# A minibinder for the strand edge of a TACK group nucleotidyl transferase

The binder covers an exposed β-strand, the turn leading into it, and a neighbouring patch where a tryptophan sits between glycines. This surface belongs to the target, a polymerase nucleotidyl transferase domain-containing protein from the TACK group.

Target sequence: MLTLPKLRRKEYREHLYKFVHRVLEREDIVGILLFGSVAKGLEKPFPESDIDVLVVARNLPENIYRRRMENLKYKEGAESVEDIWLTPKELLEGIEGGWGVILDAVADGIIIYDKEGLLKKAKTLVLKKFKRIGKIWVLKQ

Starting binder, 67 residues: REVEVVDDERAIRIANELADEAERRGLEVAALIEPLSGEELRRKLRAGARVFRLSDGTYIVVATRER

Backbone model:
């Protein structure tokens, strides 16, 4: 199910929407999530902030540099997007490892696309397992 | 590296400062309070994490990696 947030600033909205529509031309996307300052409504005037987007896809090169190179095409005309691409396994591993960008994005982010409830389940897991003190995440007992 | 022991408030402040500095450098940060066995603790220290022991016996572990 696709849900595109209405961002306050037109230019960020245009970049986000272009990126998302192009990404969804792939058949293997299982999740798209907006996070960071734009998701929180704390962005600076365009173009001073990044549009942080987490994409979950099933078929990604294991080599991170190859992955980044292959995915550059999705940012053509959407250069304010800073994208992170993970497989479902890497998403789970990132949560279990306590990696802050992943925990923050999953806990606070706006779900744009969520196939089979993957991102909703990930958010439930994060909020069930962890709590926050500043930038530090705490495993609940 | 070695386990650091300071009061809990100072440990939390230092860990937050480390996380902020790492983000400014463009690194990913895992900053987590967790219980650790002796073997898990040694693995974290060997991997280069900063580790603080808290008064309740748990640890703050701060690890960084390239994006």
């Amino acid at each position: 199910m696709l849900t595109l947030p209405k961002l306050r600033r037109k230019e960020y909205r245009e970049h986000l929407y272009k990126f998302v529509h192009r990404v969804l031309e792939r058949e293997d996307i299982v999740g798209i999530l907006l996070f960071g300052s734009v998701a929180k409504g704390l962005e600076k005037p365009f173009p001073e902030s990044d549009i942080d987007v987490l994409v979950v896809a099933r078929n990604l090169p294991e080599n991170i540099y190859r992955r980044r190179m292959e995915n550059l095409k999705y940012k053509e005309g959407a250069e304010s997007v800073e994208d992170i691409w993970l497989t479902p396994k890497e998403l789970l591993e990132g949560i279990e490892g306590g990696w802050g960008v992943i925990l923050d994005a999953v806990a606070d982010g706006i779900i744009i696309y969520d196939k089979e409830g993957l991102l909703k389940k990930a958010k439930t897991l994060v909020l069930k397992k962890f709590k926050r003190i500043g930038k530090i995440w705490v495993l609940k007992q | 590296r070695e386990v650091e022991v300071v009061d809990d408030e100072r440990a939390i402040r230092i860990a937050n400062e480390l996380a902020d500095e790492a983000e400014r450098r463009g690194l990913e940060v895992a900053a987590l309070i967790e219980p650790l066995s002796g073997e898990e603790l040694r693995r974290k220290l060997r991997a280069g994490a900063r580790v603080f022991r808290l008064s309740d016996g748990t640890y703050i572990v701060v690890a960084t990696r390239e994006r």

All structures and effects on binding described here are computational predictions, not measurements.

Target residues are always labelled as such, and all others are the binder's. At the start, strand 1 makes backbone hydrogen bonds from V29, A31 and I33 to target G100, W137 and L139, while helix 1 covers target K135 and I136. Each variant is built on and compared with the baseline, the best design so far.

## Variant 1

Together, E23→A, A31→S, L32→E and A63→G are predicted to weaken binding. The binder shifts, losing the E23 salt bridge to target K135, and the backbone bond at position 31 moves from target W137 to target G100. Glutamate 32 gives up leucine's packing against target F130, W137 and V138. A charge probably suits that hydrophobic patch poorly, though no mutation is isolated here.

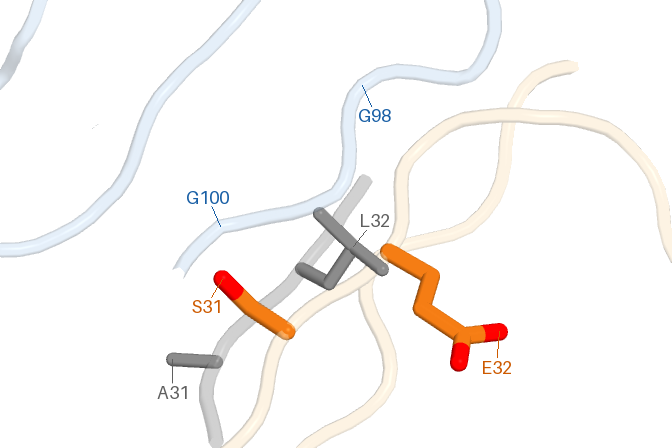
L32→E and A31→S near target G98 and G100, with the old binder laid onto the new pose, old side chains gray, new ones orange and target residues blue. Each close-up shows one of several predicted models, with close polar atoms joined by dashes; a bond that most other predictions lack is treated as absent in the text.

## Variant 2

Should the binder carry I12→W, its predicted affinity falls sharply. I12 in helix 1 rests against target I136, whereas the variant has no reliable placement. The large indole may be hard to accommodate among these particular neighbours.

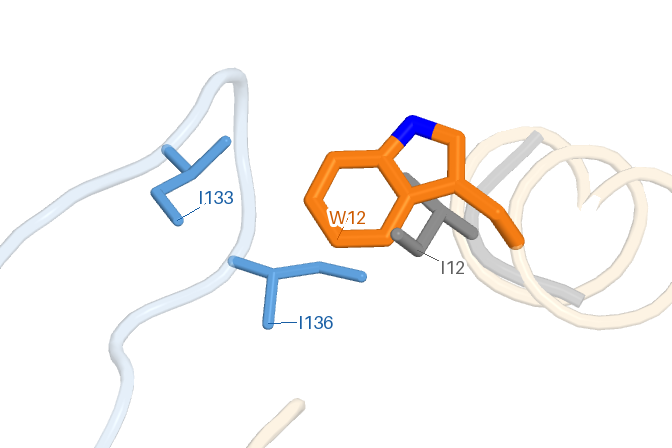
I12→W beside target I133 and I136.

## Variant 3

Swapping in E23→Q, E28→F, A30→Y and I33→L is expected to leave a much weaker binder. The complex is too uncertain to read new contacts from. Glutamine cannot keep the salt bridge to target K135, and two new aromatic rings may crowd target W99, but their effects cannot be separated.

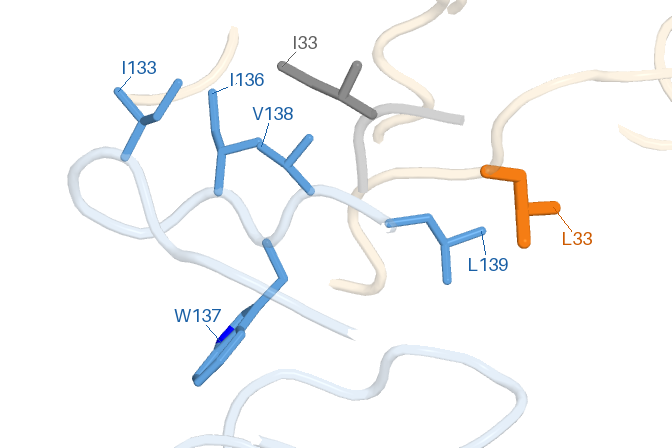
I33→L near target I136, W137 and V138, with the variant laid onto the baseline pose.

## Variant 4

On a computed first look, D20→S seems to help binding. In helix 1, aspartate forms a salt bridge with target K135, while serine simply lies against it. E23 already pairs with that lysine, so a second buried carboxylate may cost more in lost hydration than it returns. This variant becomes the baseline.

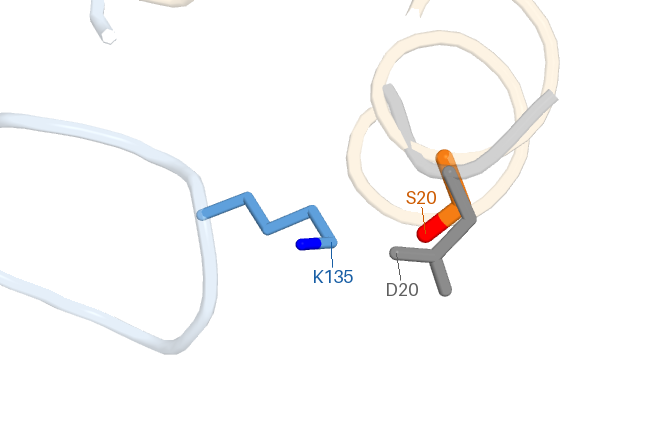
D20→S beside target K135.

## Variant 5

The computed verdict on N16→L, A30→L, A63→F and R65→E is greatly reduced binding. No dependable binding mode emerges. Leucine cannot reproduce the hydrogen bond from N16 to the backbone of target K135, and the other mutations all alter the surroundings of target W99. Either change could contribute.

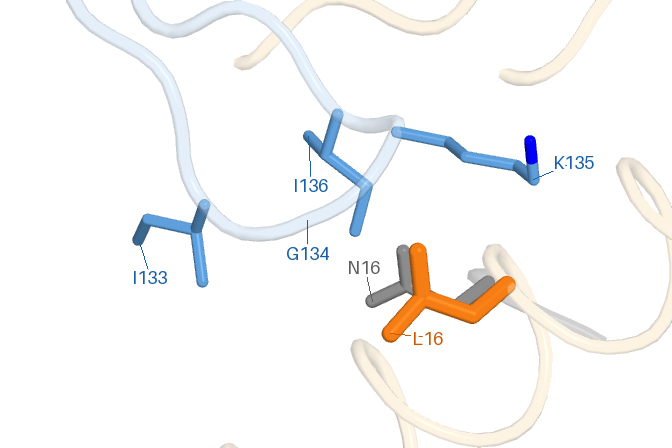
N16→L near target I133, G134, K135 and I136, with the variant laid onto the baseline pose.

## Variant 6

The combination N16→D, E23→D, E28→P and I60→L greatly weakens modelled binding. The binder's position becomes uncertain. Proline removes a backbone NH and could distort strand 1 beside target W99, while the shorter D23 may struggle to reach target K135.

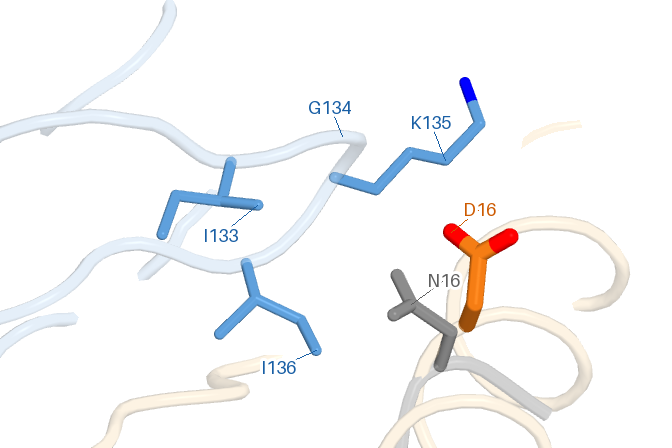
N16→D beside target I133, G134, K135 and I136.

## Variant 7

With I33→V in the binder, affinity is predicted to rise substantially. Valine keeps the backbone bonds to target W137 and L139 and the packing against target V138, but drops isoleucine's contact with target I136. It is still β-branched, which favors a strand, and being one carbon smaller may let the paired strands settle more comfortably. V33 joins S20 in the baseline.

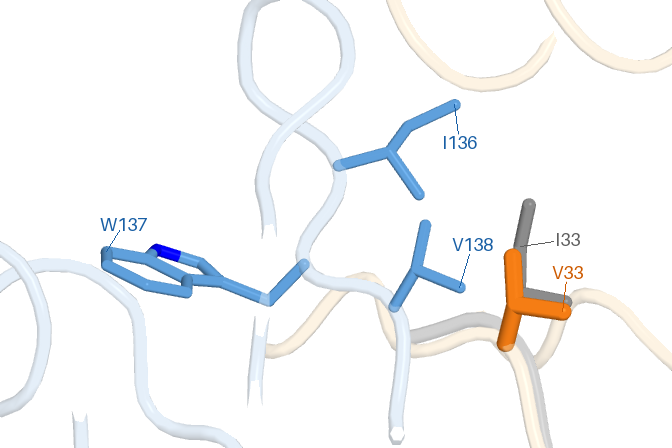
I33→V beside target I136, W137 and V138.

## Variant 8

Swapping in A31→M leaves a far weaker binder in the prediction. Methionine still touches target I136, but the backbone bond to target W137 disappears. A15 and N16 also lose their contacts with target I136, and N16 its bond to target K135. This suggests that the long side chain wedges the interface apart.

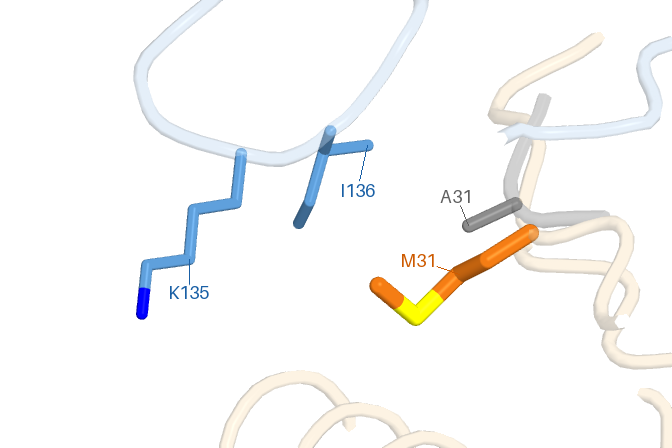
A31→M beside target K135 and I136.

## Variant 9

As modelled, the set N16→E, E28→D, V29→A and A30→S seems to hurt binding badly. In the baseline, positions 28 to 30 lie along target G98 to V101, but the variant cannot be placed with confidence. Aspartate and alanine are poor strand formers and may loosen this segment, although the other mutations could matter too.

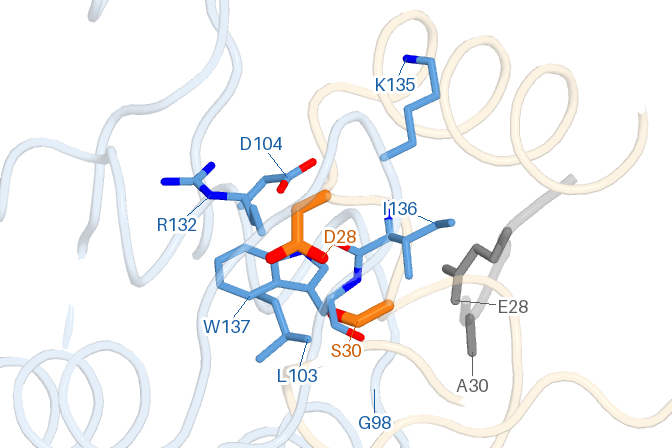
A30→S and E28→D with target G98, D104, K135 and W137, the variant laid onto the baseline pose.

## Variant 10

The predicted verdict on E28→L is much reduced binding. Leucine contacts target W99 and V101, just as glutamate does. Elsewhere, E23 comes near the like-charged target D104, and P35 loses contact with target Q141. Repulsion may contribute, but these contacts do not readily explain so large a loss.

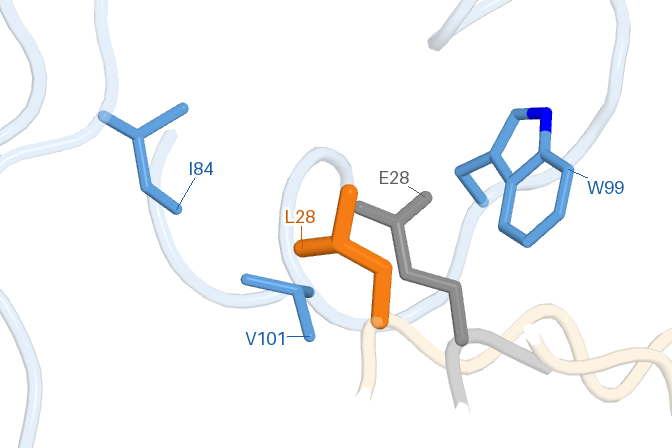
E28→L with target I84, W99 and V101.

## Variant 11

Combining I12→S, A31→L, P35→W and R65→M is predicted to weaken binding severely. The original residues touch target I136, Q141 and W99, and no trustworthy arrangement is found for their replacements. Bulk at position 31 is one plausible cause, given variant 8.

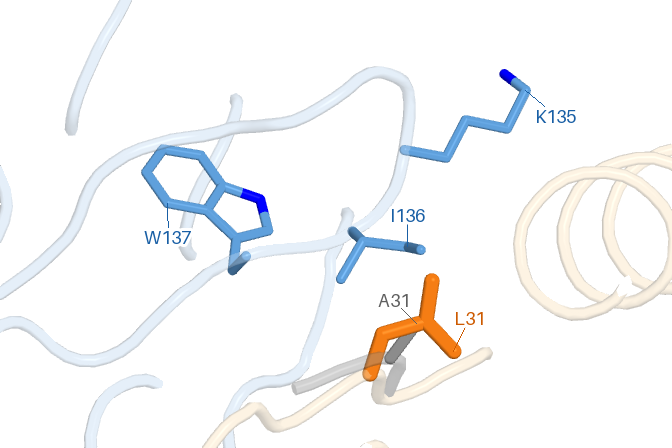
A31→L near target K135, I136 and W137, with the variant laid onto the baseline pose.

## Variant 12

Should the binder carry N16→L alone, its expected affinity drops steeply. Asparagine bonds to the backbone of target K135 and touches target I136, while the leucine variant has no settled position. Leucine may sacrifice the polar contact without fitting the turn well enough to compensate.

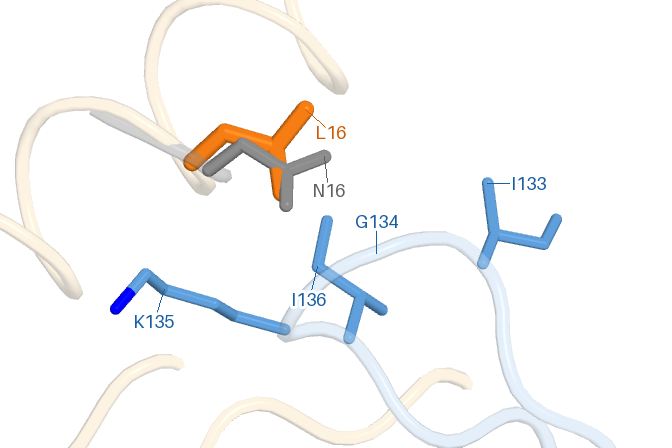
N16→L beside target I133, G134, K135 and I136.

## Variant 13

Introducing S20→E, A30→S, V33→I and I60→V gives a much weaker predicted binder. S30 gains hydrogen bonds to the backbone of target G97 and G98, and E20 touches target K135 without a salt bridge. I33 again contacts target I136, while position 60 in strand 3 loses that contact. Undoing the favorable mutation of variant 7 probably accounts for part of the loss.

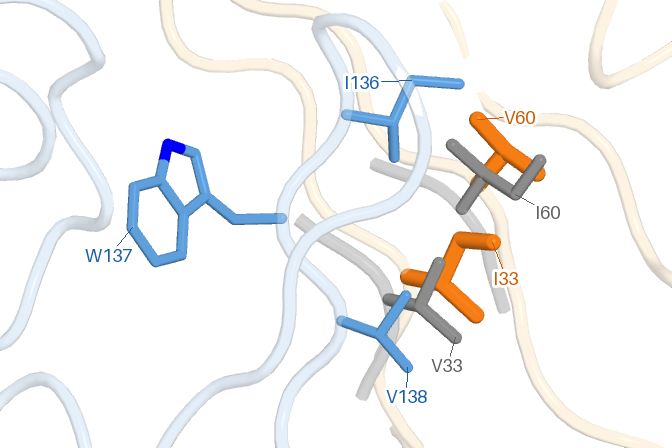
V33→I and I60→V beside target I136, W137 and V138.

## Variant 14

In the calculation, A31→S seems to hurt binding heavily. Alanine nestles against target I136 and pairs with the backbone of target W137, but with serine no convincing complex forms. Serine is only slightly larger, so the likely cost is burying a hydroxyl in a nonpolar spot.

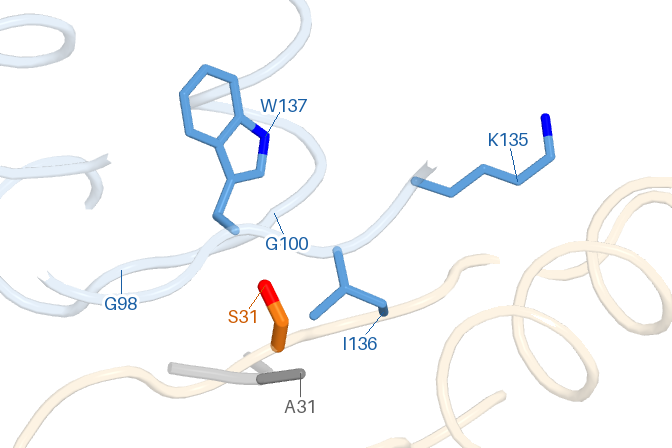
A31→S with target G100, K135, I136 and W137.

## Variant 15

For E23→Y, L32→E, P35→T and T64→M, the modelled verdict is sharply reduced binding. The new contacts cannot be assigned reliably. As in variant 1, the mutations remove the acidic partner of target K135 and put a charge where leucine meets target F130 and W137. Neither change is tested alone.

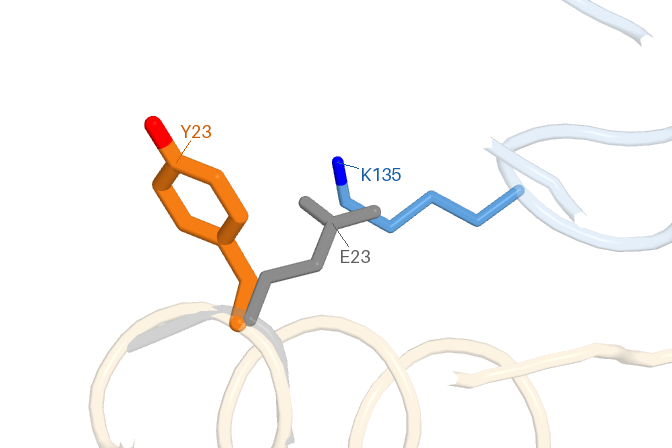
E23→Y near target K135, with the variant laid onto the baseline pose.

## Variant 16

Together, V5→E, I12→W, I14→R and N16→M are predicted to strengthen binding. W12 and M16 both retain contact with target I136 and extend to target I133. M16 also reaches target G134, though the hydrogen bond to target K135 is gone. L32 gains contact with target V138 and E34 with target L139, while A15 leaves target I136. Positions 5 and 14 make no lasting target contact before or after.

Tryptophan 12 fares badly in variant 2, so its effect depends on context. Flexible methionine may fit around the indole, but E5, R14 or the earlier S20 and V33 could also be responsible. All four mutations are kept.

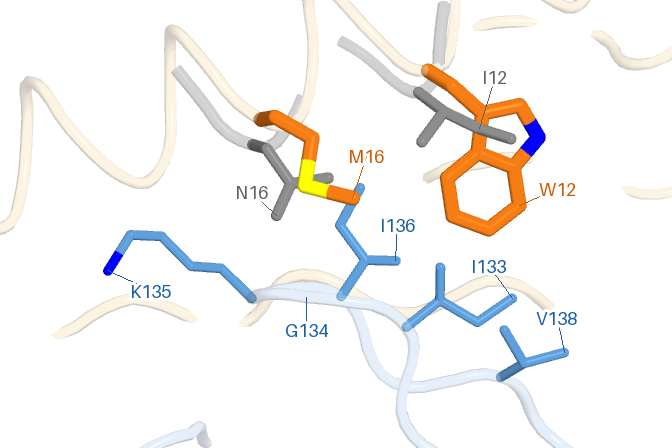
N16→M and I12→W with target I133, G134, K135 and I136.

## The resulting design

Variant 16 is the best overall, with far better predicted binding than the start. It carries V5→E, I12→W, I14→R, N16→M, D20→S and I33→V.

Final sequence: REVEEVDDERAWRRAMELASEAERRGLEVAALVEPLSGEELRRKLRAGARVFRLSDGTYIVVATRER

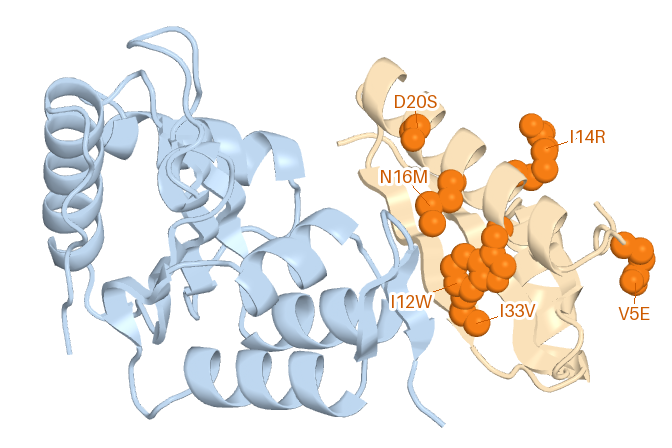
The final complex, with the target pale blue, the binder pale orange and side chains that differ from the start as orange spheres.

## What this target wants

The predictions favor a binder strand whose backbone pairs with target G100, W137 and L139 through positions 29, 31 and 33. Compact nonpolar side chains do best here: alanine at 31 rather than methionine or serine, and valine at 33 rather than isoleucine. Between them, hydrophobic L32 covers target F130, W137 and V138.

On helix 1, they favor a small neutral residue at 20, with E23 retained as the salt-bridge partner of target K135. W12 and M16 provide hydrophobic cover for target I133 and I136, but are supported only as part of their combination. E28, A30 and R65 surround target W99.

The predictions argue against leucine at 16 or 28, bulk or polarity at 31, and adding W12 by itself to the starting design. Less firmly, since these mutations appear only in groups, they also disfavor an acid at 32 and replacing E23.